Tuning a minibinder against the FAD assembly factor SdhE

The starting design was a 93-residue helical minibinder that laid its first two helices and their connecting loop against SdhE from Oceanospirillales. All structures and binding outcomes described here came from computer prediction, not experiment.

Target sequence: MGIEEEVKRLQWQSRRGMWELDLMLVPFVRDCFQGLDKEDRQRYEQLLECEDQDLFVWLMQRDLPEEPEYRVILEKIIAYAEHGDLSNFKSL

Starting design: SSYAEEAERAAREIDRYLRRSVRRILETNVSPRLAKRLFILLIKLHIRLLRGDFGGISPSKAEALESFADHIERSPGPVSEEDVRMLEDILDQ

Predicted starting complex, target first:
């Protein structure tokens, strides 16, 4: 599977239907995923298998995951949400 | 018609969802900068739904929300409780 096909699949998986999650995850996969190294790509894919409520409390920083691998990739998602370009809603 | 009634009920449910989402964000530990960005983006997503998915059922509400979002974007400082109350007043129109 090529990287472009993988990004499209992950864009679909990143759309959770919770507005707070979609506004952080979808722009991240659109803009950042191709620039991630292999380990961070795997971390993102594993993170997307978590339940929406877990993703919510972690991304909104109400709680930290016990798993260090999740913490690594969550920090990058939060950093992009804080400083990146979130204005393109067409992918939502 | 019954289509118009269903669309109005759906729009009210989305208004309640926006209200809960913005209140949840203010109760989080995210930075004030991120909270403000999410606040504005949630309002913009709501405007998109009102204008598109519900056929422009509340055009004056969508226009008020757009003006409010523009005001918040231009204002310095974090989103305040008063800002959320102003949003809620618009939603209750």
């Amino acid at each position: 599977m090529g990287i472009e096909e993988e990004v499209k699949r992950l864009q679909w998986q990143s759309r959770r239907g919770m507005w707070e999650l979609d506004l952080m995850l979808v722009p991240f996969v659109r803009d950042c995923f191709q620039g991630l190294d292999k380990e961070d790509r795997q971390r993102y894919e594993q993170l997307l298998e978590c339940e929406d409520q877990d993703l919510f409390v972690w991304l909104m920083q109400r709680d930290l995951p016990e798993e260090p691998e999740y913490r690594v990739i969550l920090e990058k998602i939060i950093a992009y949400a804080e400083h990146g370009d979130l204005s393109n809603f067409k992918s939502l | 018609s019954s289509y118009a009634e269903e669309a109005e009920r759906a729009a009210r449910e989305i208004d309640r969802y926006l209200r809960r989402s913005v209140r949840r964000i203010l109760e989080t530990n995210v930075s004030p900068r991120l909270a403000k960005r999410l606040f504005i983006l949630l309002i913009k997503l709501h405007i998109r739904l009102l204008r598109g998915d519900f056929g422009g059922i509340s055009p004056s509400k969508a226009e008020a929300l757009e003006s409010f979002a523009d005001h918040i974007e231009r204002s310095p400082g974090p989103v305040s409780e008063e800002d959320v109350r102003m949003l809620e007043d618009i939603l209750d129109q």

Binder residues I14, Y17, L18, L42, L45, H46 and L49 surrounded the target's W19. Binder R24 formed a salt bridge with target E20, and the end of helix 1 and the loop covered target M60. From helix 2, L34 and L38 made nonpolar contacts, while R37 hydrogen-bonded to the target backbone at A81, E82 and G84. Each mutant was made from, and compared with, the best design so far, called the working design.

Mutant 1. With R33Y, L42V and R48K, the modelled interface deteriorated. The arginines had hydrogen-bonded to the target backbone at E82 and F89, which tyrosine and lysine only grazed. V42 kept target W19 but no longer reached L23. Any of these losses could have been responsible.

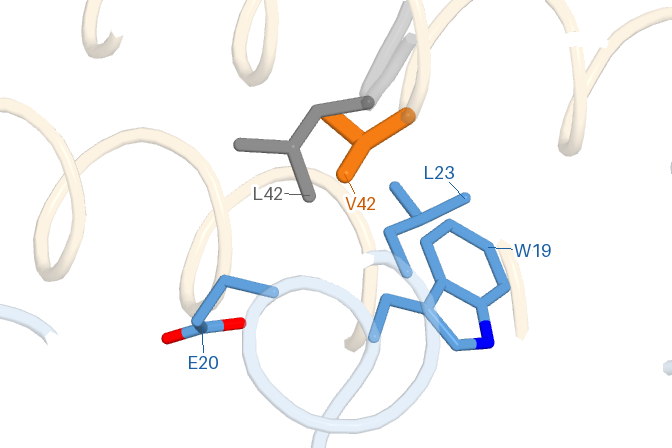
L42V beside target W19, E20 and L23, with the old side chain gray, the new one orange and target residues blue. Only one of the repeated predictions is pictured each time, with dashes for its possible hydrogen bonds; the text follows the consensus of the predictions, so the two can differ.

Mutant 2. L34F with R37Q ranked far worse, and no reliable pose emerged. L34 had rested on target A81 and E82, beside the backbone hydrogen bonds of R37. Phenylalanine may have been too bulky, or neutral glutamine too short to replace arginine at this helix end.

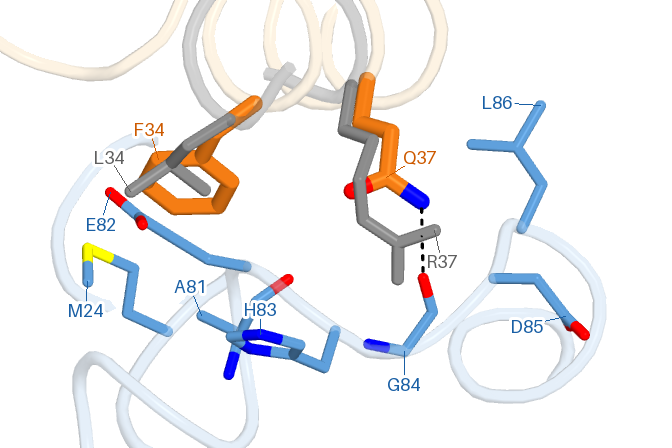
R37Q and L34F near target M24, A81, E82, G84 and L86.

Mutant 3. T28S plus L34E was computed to be strongly unfavorable, and the binder could not be placed with confidence. Serine lacks the methyl group of T28, which had touched target M60. Glutamate would put a negative charge in leucine's place next to target E82, plausibly the greater cost.

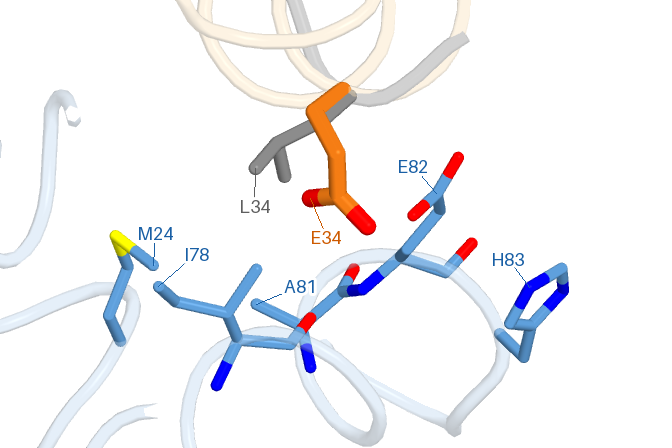
L34E, laid onto the earlier design's pose, near target M24, A81 and E82.

Mutant 4. The pair R24L and L38V ranked worse. L24 still touched target F56 but could not form the salt bridge with E20. The smaller V38 left target M24 and M60 for L23. Either the lost charge pair or thinner packing on the methionines could explain the result.

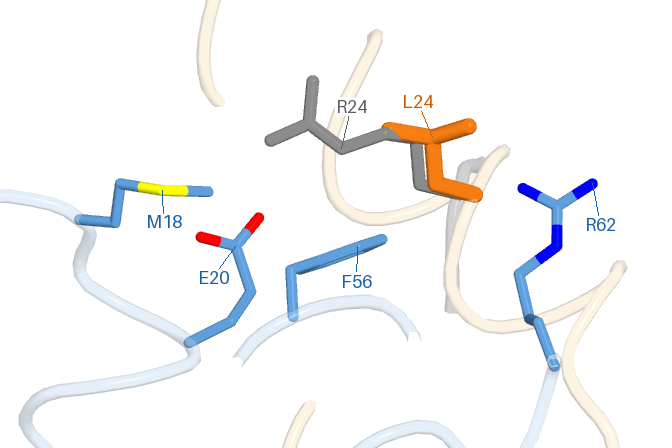
R24L with target M18, E20, F56 and R62.

Mutant 5. After I25T, N29T and R37L, the modelled interface deteriorated. T25 traded packing on target E20 and M60 for a hydrogen bond to E20, and T29 lay against M60 without asparagine's hydrogen bonds. Leucine's side chain cannot donate hydrogen bonds, so position 37 lost its hold on the target backbone at A81, E82 and G84, a likely contributor.

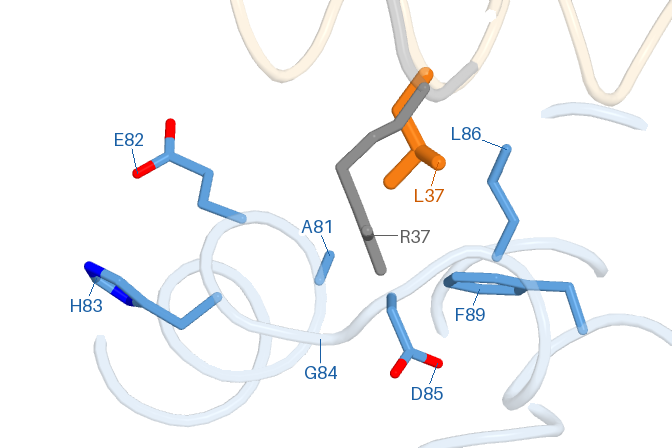
R37L beside target A81, E82, G84 and L86.

Mutant 6. E27Q and V30A together ranked worse. E27 had only brushed target R62, and glutamine found no stable partner. V30 had packed on target M60, which alanine hardly reached. Less cover for that methionine, or a lost attraction to R62, may have mattered.

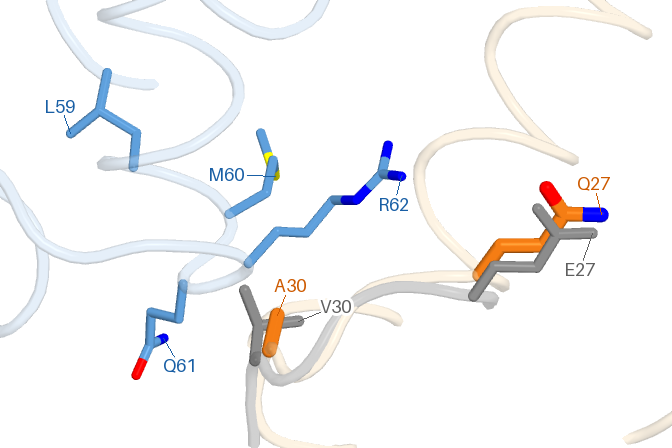
V30A and E27Q near target M60, Q61 and R62.

Mutant 7. With L41A and H46F, the modelled interface improved, and this became the working design. A41 kept target L23 but gave up L86 and F89, while F46 lacked histidine's steady contact with W19. The contacts did not explain the gain, although a small residue at 41 might let helix 2 settle more comfortably.

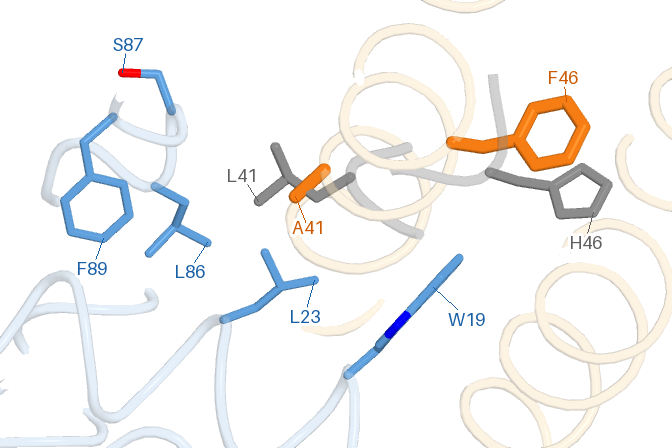
L41A and H46F with target W19, L23, L86 and F89.

Mutant 8. V30R with L45R ranked about the same and was not kept. R30 still touched target Q61 and formed a backbone hydrogen bond with M60, while binder N29 lost its own. R45 retained leucine's contact with target W19, reached L92 and paired with D22, but came close to the positive R15. Attraction and repulsion may have cancelled.

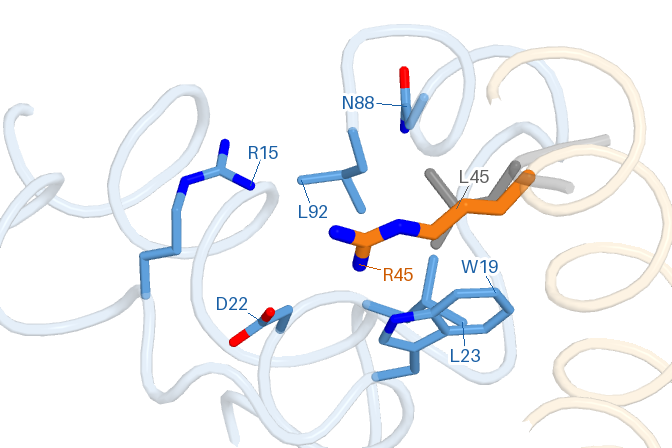
L45R among target R15, W19, D22 and L92.

Mutant 9. S21A, I25V and L45R were computed to be roughly neutral, so the working design stayed. Position 21 only skimmed target E20 before and after, and valine loosened isoleucine's contact with that residue. R45 again sat on target W19, between the opposite charges of D22 and R15.

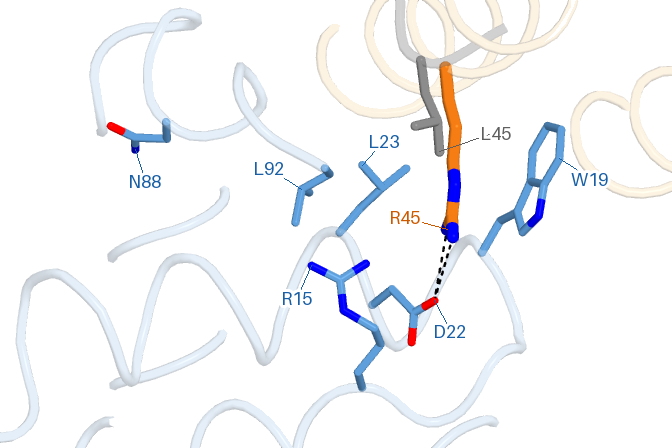
L45R with target R15, W19, D22 and L23.

Mutant 10. N29S plus L49V ranked better and was carried forward. Serine packed on target M60, giving up asparagine's hydrogen bonds to the M60 and Q61 backbone, and V49 stayed on W19. Nearby, the backbone of binder E27 gained a hydrogen bond to target R62, and T28 reached F56. The loop region may have seated better, though neither replacement was tested alone.

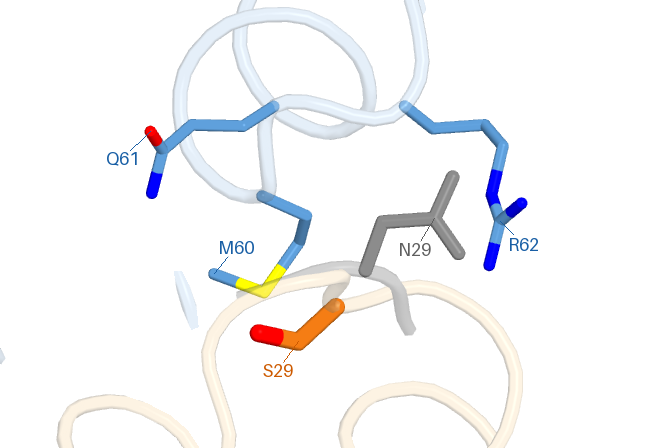
N29S beside target M60, Q61 and R62.

Mutant 11. L34Y with F46Y made the modelled interface deteriorate sharply. Y46 touched target W19, as F46 now did in the working design. Y34 added contacts with target M60 and I78 and a hydrogen bond to the L59 backbone, but binder S31 and R33 lost their hydrogen bonds to target E82. As with phenylalanine, the ring may have been too large for leucine's site.

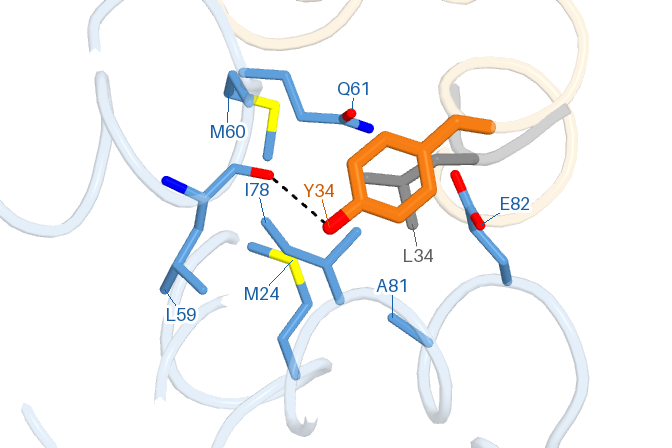
L34Y among target M24, L59, M60, I78, A81 and E82.

Mutant 12. The combination of R33F, L42T and F46Y was computed to be unfavorable. F33 lost arginine's hydrogen bond to the target's E82 backbone, and T42 lost target L23, while Y46 stayed on W19. The losses echoed mutant 1, again without separating positions 33 and 42.

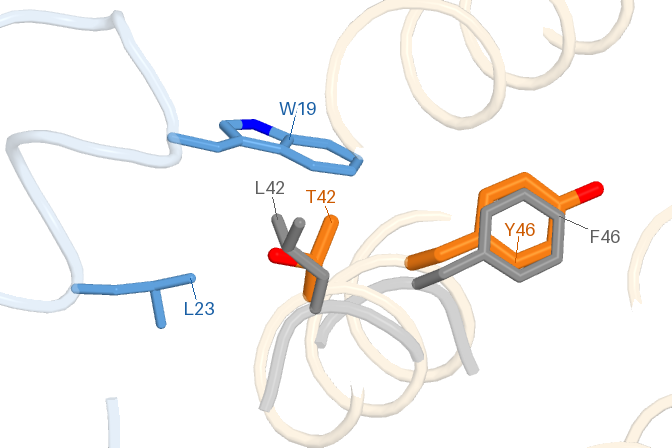
L42T and F46Y next to target W19 and L23.

Mutant 13. L38W and F46L ranked far worse. Tryptophan lay against target E20 and L23 instead of M24 and M60, and L46 slipped off target W19. Both a smaller and a larger residue at 38 had now left the methionines, suggesting that leucine was the right size, though other replacements accompanied both.

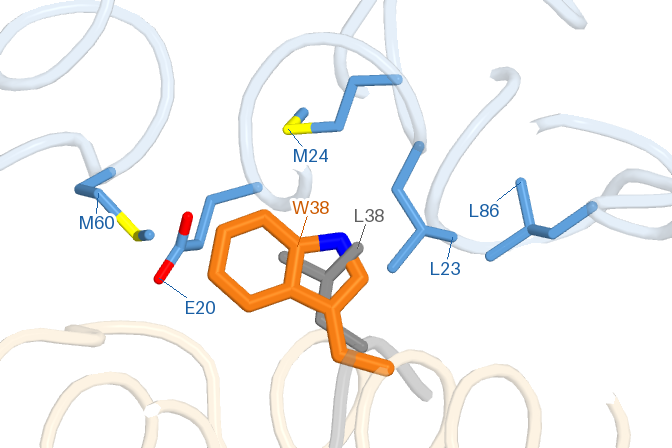
L38W with target E20, L23, M24 and M60.

Mutant 14. V30R and L45R, applied to the newer working design, left the ranking essentially unchanged and were set aside. R30 preserved valine's contacts but brought its charge near target R62. R45 kept target W19 and exchanged L23 and F89 for L92 and the D22 salt bridge, again near R15, with no apparent net benefit.

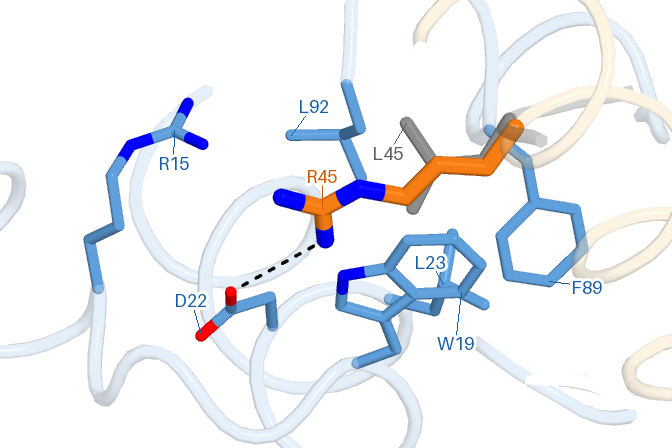
L45R near target R15, W19, D22, F89 and L92.

Mutant 15. R24V plus F46M was computed to be very unfavorable. V24 still touched target F56, and M46 still touched W19; R24 had shown no salt bridge in this working design. However, binder T28 lost target F56 and its backbone hydrogen bond to R62. Valine suits helices poorly and may have disturbed the end of helix 1, but the contacts left the size of the drop unexplained.

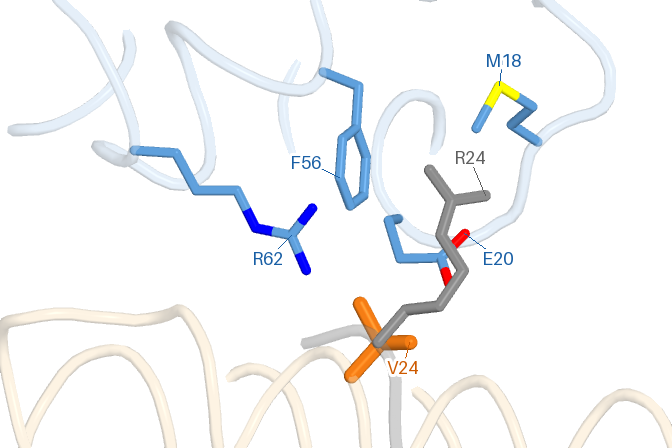
R24V beside target M18, E20, F56 and R62.

Mutant 16. With R33A, L42K and R48E, the design ranked worse. A33 lost its hold on target E82. K42 kept target W19 and L23 and added a salt bridge with E20, while position 48 moved its hydrogen bond from the target's F89 backbone to that of K90. The new bonds may not have repaid the loss of R33 or the cost of a charge in a nonpolar patch.

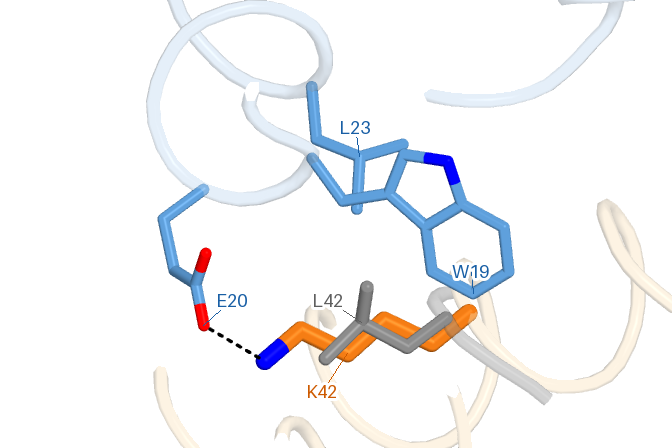
L42K with target W19, E20 and L23.

Mutant 17. D15T, I25V and K44A improved the modelled interface and were kept. Position 15 had no steady target contact either way, and V25 held target E20 but released M60. Unlike the lysine before it, A44 packed on target K90, and binder I40 gained L86. Removing a positive charge near K90 may have helped, especially as I25V had also appeared in a neutral mutant.

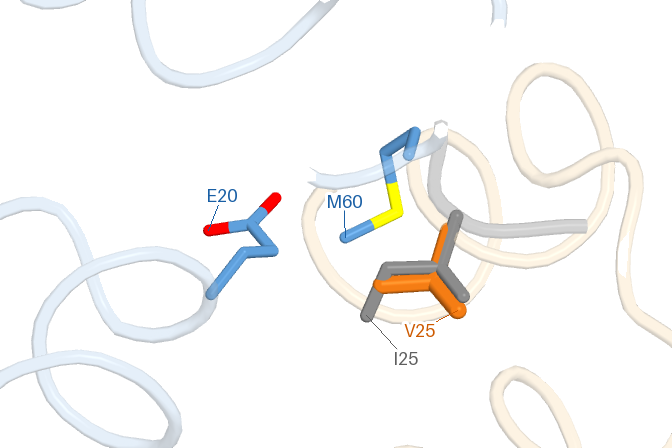
I25V beside target E20 and M60.

Mutant 17 was the best design overall and ranked far better than the start, with a confidently predicted interface. It carried D15T, I25V, N29S, L41A, K44A, H46F and L49V.

Final design: SSYAEEAERAAREITRYLRRSVRRVLETSVSPRLAKRLFIALIALFIRVLRGDFGGISPSKAEALESFADHIERSPGPVSEEDVRMLEDILDQ

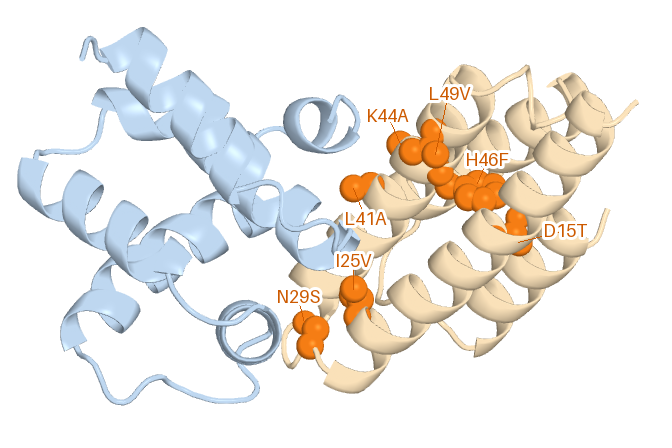
The final complex, with the target pale blue, the binder pale orange and side chains that differ from the start as orange spheres.

Because replacements always came in groups, the preferences at single positions are inferences. The predictions favored a nonpolar collar around target W19, formed by binder I14, Y17, L18, L42, L45, F46 and V49. They favored leucine at binder positions 34 and 38 against the target surface around M24, M60 and A81. Arginine was preferred at 33 and 37 for hydrogen bonds to the target backbone around E82, and at 24 beside target E20 and F56. Small side chains suited binder positions 29, 41 and 44, with T28 and V30 covering target M60 through R62.

The predictions argued against aromatic or acidic residues at binder position 34, resizing L38, shortening or charging L42, and replacing R24, R33, R37 or F46. Arginine at 30 or 45 was tolerated without benefit. Overall, this target appeared to favor well-fitted side chains and preserved backbone hydrogen bonds over extra bulk or additional salt bridges.